User: A glutamate on a short helix, with histidine-bearing loops in the same site, marks this surface of a Rieske domain-containing protein from Propionibacteriales. How do substitutions in an antibody Fv fare against it?

Target: MTAVEVATLDELVEGEALGIEIPGSEIEVALVRIGEEVFAITDECSHGKVRLSEGDVEVEQCRIECHLHGSRFDLRTGQALNLPATEPVPVYPTVIDGERILVDIDNPINNQEN

Starting Fv: VH: EVQLVESGGGLIQPGGSLRLSCAASGLIISRFGISWVRQAPGKGLEWVSVIFSRGETDYADSVKGRFTISRDNSKNTLYLQMNSLRAEDTAVYYCARHGSRFASWGQGTLVTVSS VL: DIQMTQSPSSLSASVGDRVTITCQASQDIYSNLNWYQQKPGKAPKLLIYDADNLKTGVPSRFSGSGSGTDFTFTISSLQPEDIATYYCQQGFDLPITFGQGTRLEIK

Predicted structure:
Amino acid sequence: MTAVEVATLDELVEGEALGIEIPGSEIEVALVRIGEEVFAITDECSHGKVRLSEGDVEVEQCRIECHLHGSRFDLRTGQALNLPATEPVPVYPTVIDGERILVDIDNPINNQEN
Amino acid sequence: EVQLVESGGGLIQPGGSLRLSCAASGLIISRFGISWVRQAPGKGLEWVSVIFSRGETDYADSVKGRFTISRDNSKNTLYLQMNSLRAEDTAVYYCARHGSRFASWGQGTLVTVSS
Amino acid sequence: DIQMTQSPSSLSASVGDRVTITCQASQDIYSNLNWYQQKPGKAPKLLIYDADNLKTGVPSRFSGSGSGTDFTFTISSLQPEDIATYYCQQGFDLPITFGQGTRLEIK
Repeated sequence: MTAVEVATLDELVEGEALGIEIPGSEIEVALVRIGEEVFAITDECSHGKVRLSEGDVEVEQCRIECHLHGSRFDLRTGQALNLPATEPVPVYPTVIDGERILVDIDNPINNQEN
Repeated sequence: EVQLVESGGGLIQPGGSLRLSCAASGLIISRFGISWVRQAPGKGLEWVSVIFSRGETDYADSVKGRFTISRDNSKNTLYLQMNSLRAEDTAVYYCARHGSRFASWGQGTLVTVSS
Repeated sequence: DIQMTQSPSSLSASVGDRVTITCQASQDIYSNLNWYQQKPGKAPKLLIYDADNLKTGVPSRFSGSGSGTDFTFTISSLQPEDIATYYCQQGFDLPITFGQGTRLEIK
């Protein structure tokens, strides 16, 4: 079951997130390119008031900061890295196929042990 | 490289109106929140307004009802429409990418409100 | 609104001195406190973000500490080029607010 194409590599700027609404789903993701990897993390921050994709990407630490309340999340695991956030947020598997970026929103990496 | 360039400042009488522009390059402003921050001569910094990527806006109480933040995404340009100007609005106006911190600032444009 | 109280409003120190500036928030802002340097006629320059993170390219004599409501900015050995006004800024909630500034001069 399957990753869905959500963007192409040329749409991503390293050090910036790109907010994506998944067609046919209520899920929004922030895509972040670091080197040859692409990460997909929930784009919802602060109860949906702001988008995580508007926040600051810290490339060297592989994390993203929400611009409201200033909590950071690990792009690999979704773990909250500083208060006030304490709960992890969803991160999703990604595949790069040529220039296409695919995201599997049905199987969050950090939601359960598959 | 993010560059932000403010323009449109000048001398205006109290009660007048002025529109400031902030032209951005190296940043797609429709994807981020962008703020105006001002500094009266010899005084401290005051946040003025923000527009978020979804189009929601917020304002400092000192300017609510008089100032309107907007943008033209096709020109990658932010605006601040300032109406009913008062002497205390005299300041250098900066635009900056909005966040928990302001890492990128323009050079500022001076607005002087004086009789 | 979150009020930021910065102290002192001005200070003079000699080259080589340790300089300390404090900032107090009216409510818990966790680590969401930033420090800026501003020289006359220039835009503010971010030095320290999230209380204690030095921005890339900023000299290591600058540091920050604190959490909650009480924050400290330190220059470990003052240099002539550090003459400026320094501001703290909370990034926790709208409206974004700044301290009133600290003017630093060399004796």

Expert: That glutamate is E54. I prefix heavy-chain residues with H: and light-chain residues with L:, leave target residues bare, and number each chain sequentially. All structures and outcomes here are model predictions, so experiments could show something different.

User: What does H:R31->G/H:F32->Y do?

Expert: It is predicted to impair binding severely. In CDR-H1, H:R31 rests on L18, and H:F32 on E16 and E54. Glycine removes a side chain and tyrosine adds a hydroxyl, but the mutant has no reliable pose to show which matters.

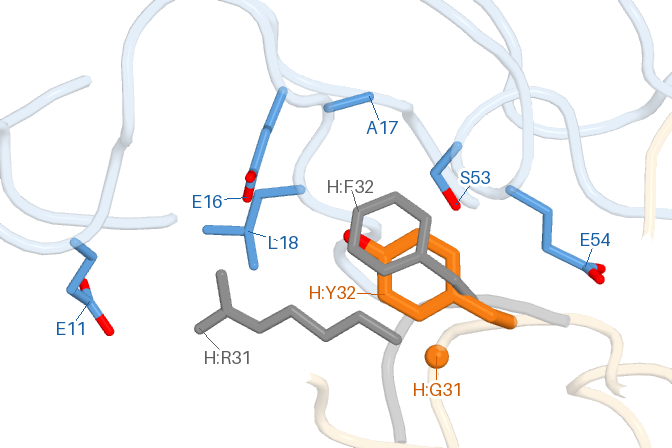
H:R31->G/H:F32->Y near E16, L18 and E54, with old side chains gray, new ones orange and target residues blue. Dashes in these pictures mark polar contacts in a single prediction; the text goes by what most predictions agree on, which may be fewer bonds.

User: And H:R101->I/L:N32->S?

Expert: Predicted affinity falls sharply, again without a dependable pose. H:R101 in CDR-H3 forms salt bridges with D56, E58 and E65, which isoleucine cannot do. L:N32 in CDR-L1 hydrogen-bonds to the H69 backbone, which serine may be too short to reach.

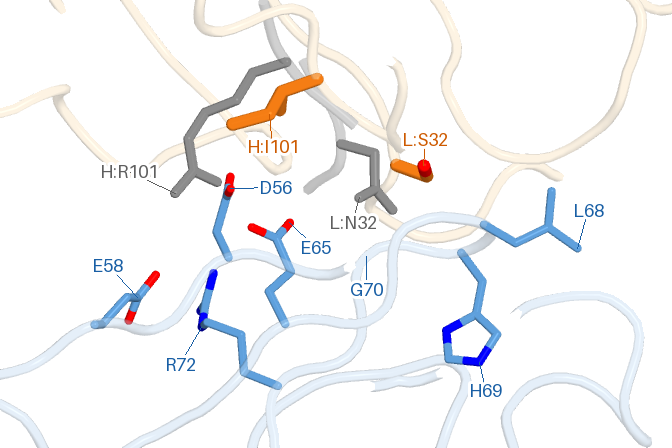
H:R101->I/L:N32->S near D56, E58, E65 and H69.

User: How about H:R31->G/H:H98->N/L:N32->D?

Expert: This mutant scores far below the start. It removes the side chain lying on L18, replaces a histidine that grazes H67, and swaps the amide bonded to H69 for a charge. Its placement is too uncertain to single out a cause.

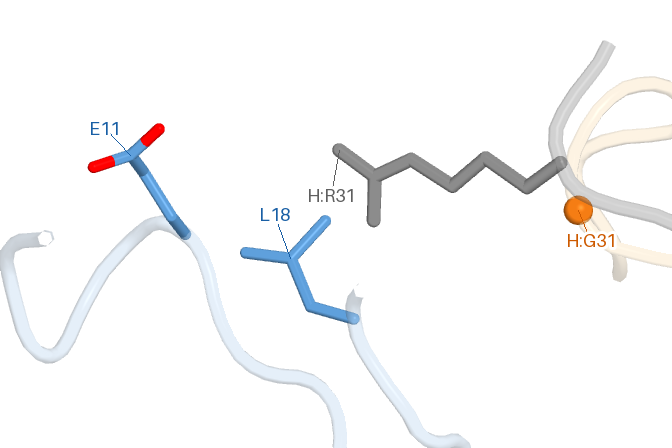
H:R31->G near E11 and L18, overlaid on the earlier design's pose.

User: What about H:F32->K alone?

Expert: It is predicted to bind more tightly and becomes the working design. The ring lies against E16 and E54, whereas lysine keeps the E54 contact and hydrogen-bonds to the S53 backbone. A flexible positive group plausibly suits this acidic patch, even though H:R101 loses its bridge to E58.

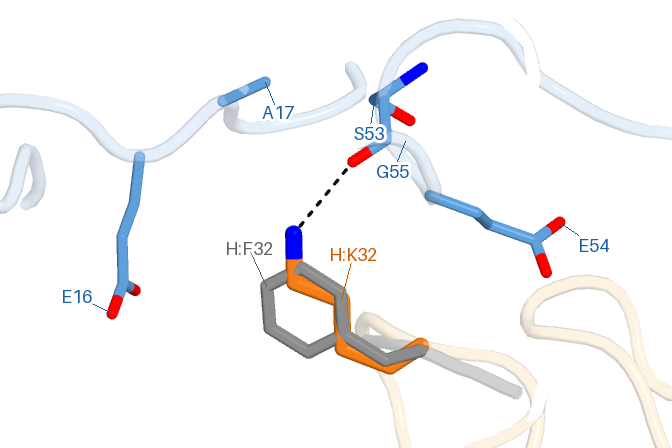
H:F32->K near E16, S53 and E54.

User: From there, H:G99->S/L:F92->L?

Expert: Predicted affinity falls. Serine presses on H67, which glycine only brushes. In CDR-L3, leucine still touches H69 and P84, but the backbone hydrogen bond between L:F92 and H69 disappears. That loss may contribute, though the substitutions are not separated.

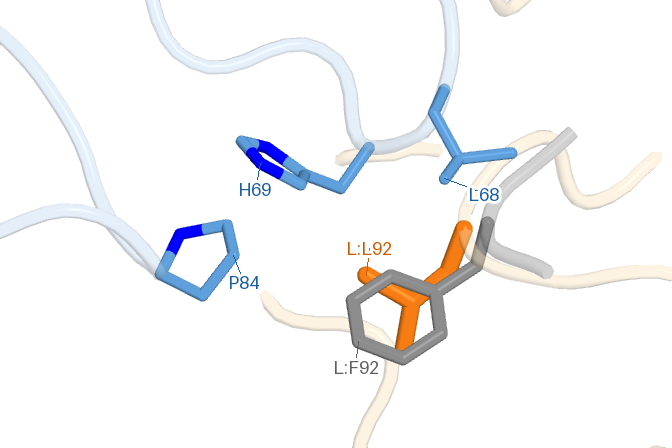
L:F92->L near L68, H69 and P84.

User: And H:F52->L/H:G99->L?

Expert: Predicted binding is about the same, so the working design stays. H:L52 in CDR-H2 keeps the ring's contact with E54, and H:L99 reaches the hydrophobic V50 and L68. However, H:R97 loses its bonds to E54 and D56, so gains and losses may cancel.

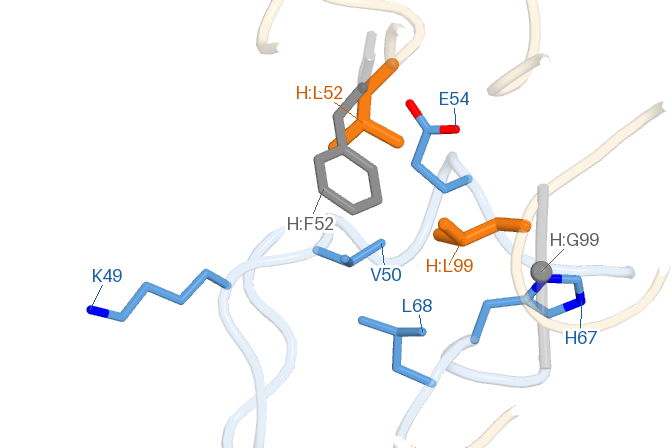
H:F52->L/H:G99->L near V50, E54, H67 and L68.

User: What happens with H:R54->Y/L:F92->W?

Expert: The pair is predicted to bind much more weakly, and no convincing pose emerges. Tyrosine cannot keep the salt bridge from H:R54 to E28, although it removes a positive charge near R51. Tryptophan might also crowd H69 and P84.

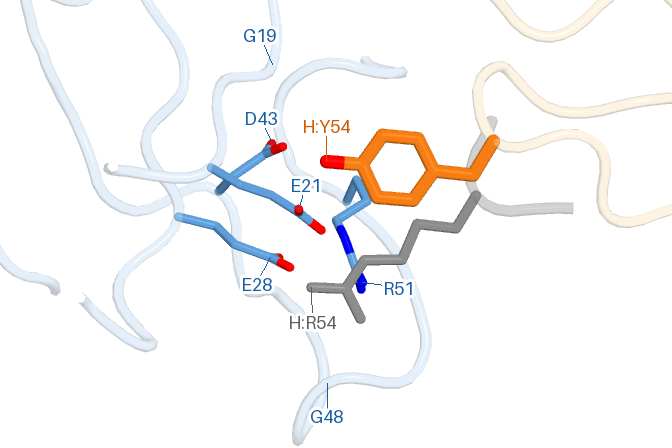
H:R54->Y near E21, E28, D43 and R51.

User: And L:F92->M by itself?

Expert: It scores below the working design. Methionine keeps the P84 contact but loses both the packing and the backbone bond with H69. As leucine also loses that bond, a flat ring probably helps seat this loop against the histidine.

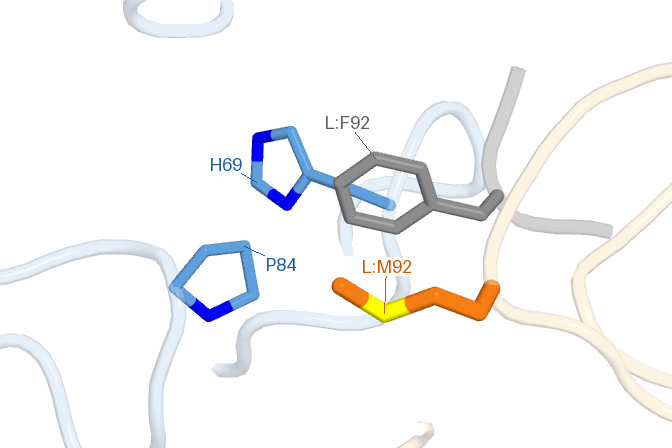
L:F92->M near H69 and P84.

User: What does L:N32->T change?

Expert: Predicted affinity hardly moves, and it is not kept. Asparagine bonds to the H69 backbone, while threonine only skims H69 and G70. That bond therefore looks dispensable.

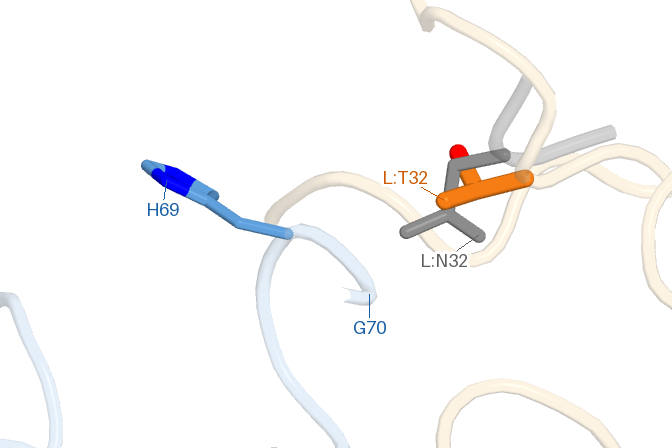
L:N32->T near H69 and G70.

User: How does H:G33->W fare?

Expert: It is predicted to impair binding. Tryptophan lies against E54 and H67, but the backbone bond from glycine to E54 goes, as do the contacts of H:F52 and H:R97 with that glutamate. The bulky ring probably disturbs its neighbours.

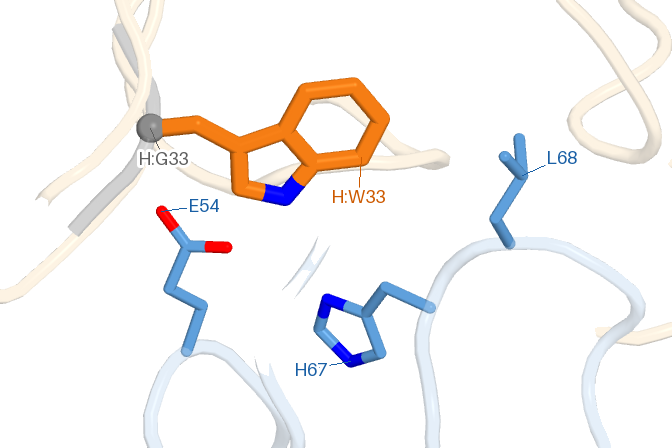
H:G33->W near E54, H67 and L68.

User: And H:G33->A/H:H98->L/H:F102->N?

Expert: Predicted affinity rises, making this the working design. Alanine gives up the backbone bond and only grazes E54 and H67, while leucine, like the histidine, just brushes H67. H:F102 has no stable target contact, but asparagine hydrogen-bonds to D56, as H:S100 now does too. H:R101 loses its bridges to D56 and E65. Neutral donors around D56 may explain the gain, but no substitution is isolated.

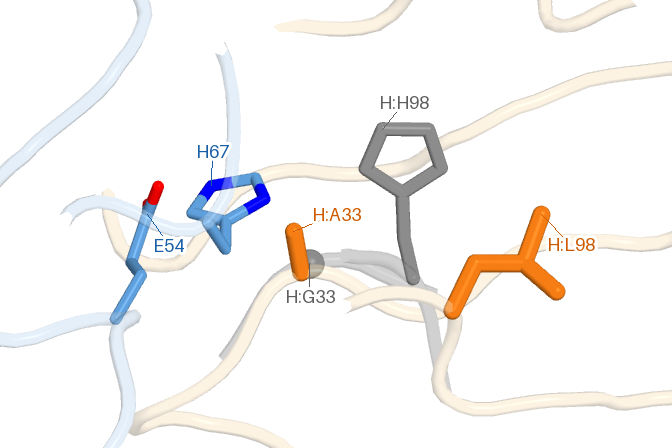
H:G33->A/H:H98->L near E54 and H67.

User: What about H:S53->Q?

Expert: The mutant is predicted to bind more weakly. Serine holds E54 through both backbone and side chain. Glutamine keeps the backbone bond, but its longer side chain bonds to the target's S53 instead. The short hydroxyl seems better matched to the glutamate.

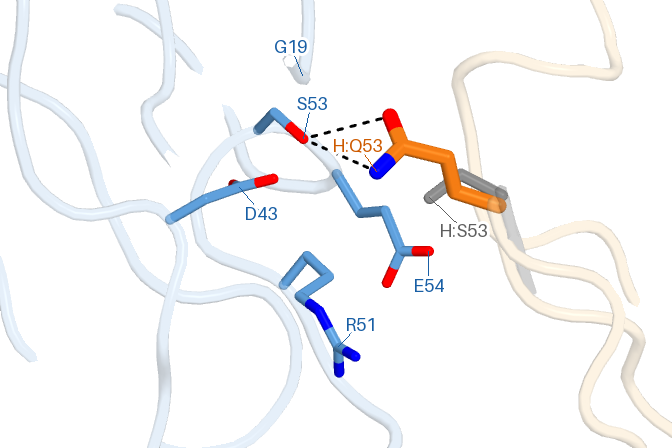
H:S53->Q near the target's R51, S53 and E54.

User: And H:F52->N/H:S100->P?

Expert: It scores level with the working design and is not adopted. Asparagine gives up the ring's packing on K49, V50 and E54. Proline rests on E65, without serine's bonds to D56 and E65. New hydrogen bonds from H:S53 to R51 and from the H:N102 backbone to D56 may compensate.

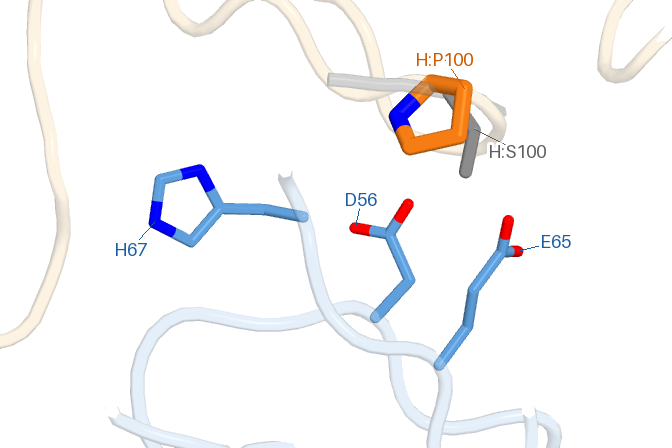
H:S100->P near D56, E65 and H67.

User: What comes of L:N32->T/L:G91->A?

Expert: This is predicted to improve binding, and both substitutions enter the working design. Threonine sits against H69, as asparagine now does. L:G91 only skims H67, L68 and H69, whereas L:A91 makes a backbone-to-backbone hydrogen bond with H69. Since threonine alone is neutral in an earlier background, alanine is the likelier contributor, perhaps by steadying the loop.

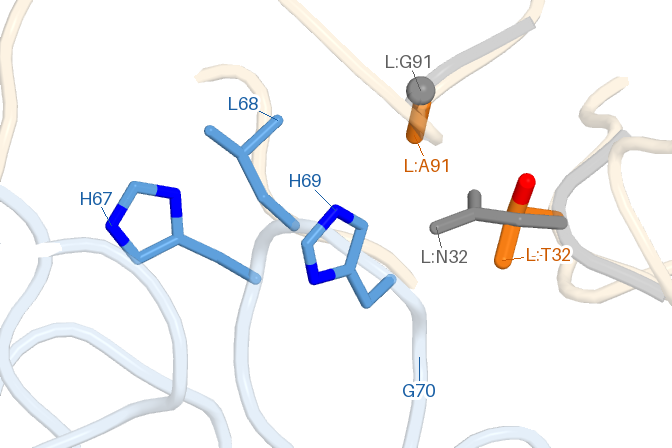
L:N32->T/L:G91->A near H67, L68, H69 and G70.

User: And H:N102->H/L:N53->W?

Expert: Predicted affinity drops steeply. Histidine touches D56 without asparagine's hydrogen bond, and H:S100 loses its bond there too. In CDR-L2, L:N53 grazes R72, while tryptophan finds no lasting contact. L:F92 also loses a backbone bond to H69. Weaker anchoring at both places may explain the fall, with neither substitution isolated.

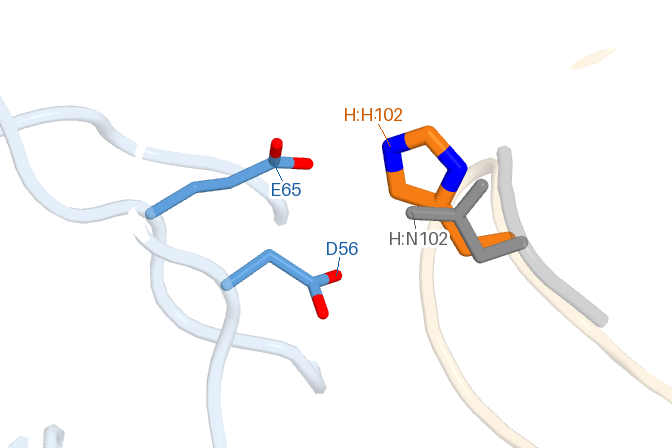
H:N102->H near D56 and E65, with the earlier binder overlaid on the mutant's pose.

User: How about L:F92->Y?

Expert: Predicted binding is essentially unchanged, so phenylalanine stays. Tyrosine preserves the packing and backbone bonds with H69, and its hydroxyl gains no partner. This fits a preference for a six-membered aromatic ring.

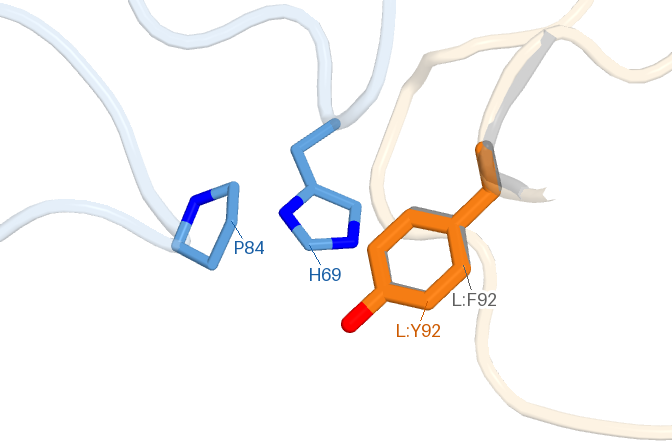
L:F92->Y near H69 and P84.

User: And H:K32->Y/H:D58->Q?

Expert: It scores far below the working design, with no trustworthy pose. H:K32 now bridges to E16 and bonds to the S53 backbone, while H:D58 in CDR-H2 bridges to K49. Neutral replacements can form neither salt bridge. Both mutants with H:Y32 fare badly, but each carries a second substitution.

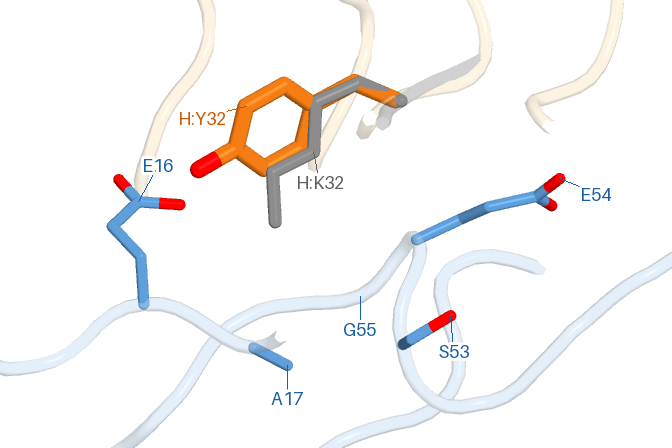
H:K32->Y near E16, S53 and E54, overlaid on the earlier design's pose.

User: Which design comes out best overall?

Expert: The one carrying H:F32->K/H:G33->A/H:H98->L/H:F102->N/L:N32->T/L:G91->A. It is predicted to bind far more tightly than the start, with a confidently modelled interface.

Final Fv: VH: EVQLVESGGGLIQPGGSLRLSCAASGLIISRKAISWVRQAPGKGLEWVSVIFSRGETDYADSVKGRFTISRDNSKNTLYLQMNSLRAEDTAVYYCARLGSRNASWGQGTLVTVSS VL: DIQMTQSPSSLSASVGDRVTITCQASQDIYSTLNWYQQKPGKAPKLLIYDADNLKTGVPSRFSGSGSGTDFTFTISSLQPEDIATYYCQQAFDLPITFGQGTRLEIK

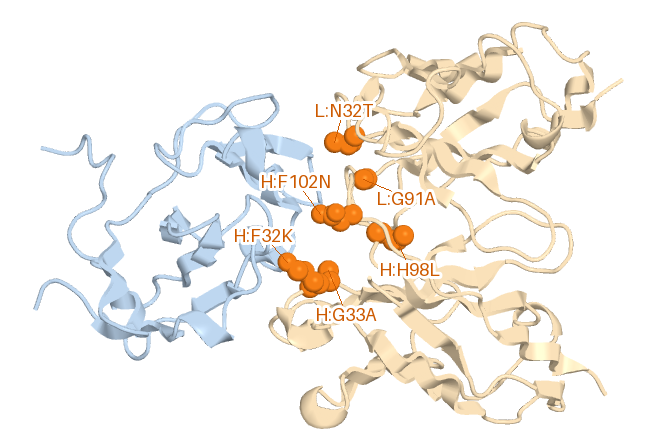
The final complex, with the target pale blue, the binder pale orange and side chains that differ from the start as orange spheres.

User: So what does this target want from a binder?

Expert: The predictions favor interfaces built around E54, D56 and H69. Near E54, they favor lysine at H:32, which also pairs with E16, a small residue at H:33 and serine at H:53. At D56, they favor hydrogen-bond donors such as H:N102, backed by H:R97 and H:S100, though that serine appears replaceable. At H69, they favor backbone bonds from L:A91 and from phenylalanine or tyrosine at L:92.

Around these, H:R54 pairs with E21, E28 and D43, H:D58 with K49, and L:D50 with R72, while L:Y30 covers L83 and P84.

The predictions argue against tryptophan at H:33, glutamine at H:53 and methionine at L:92. Removing the charge at H:31, H:54, H:58 or H:101 also looks risky, although that evidence comes only from combined substitutions.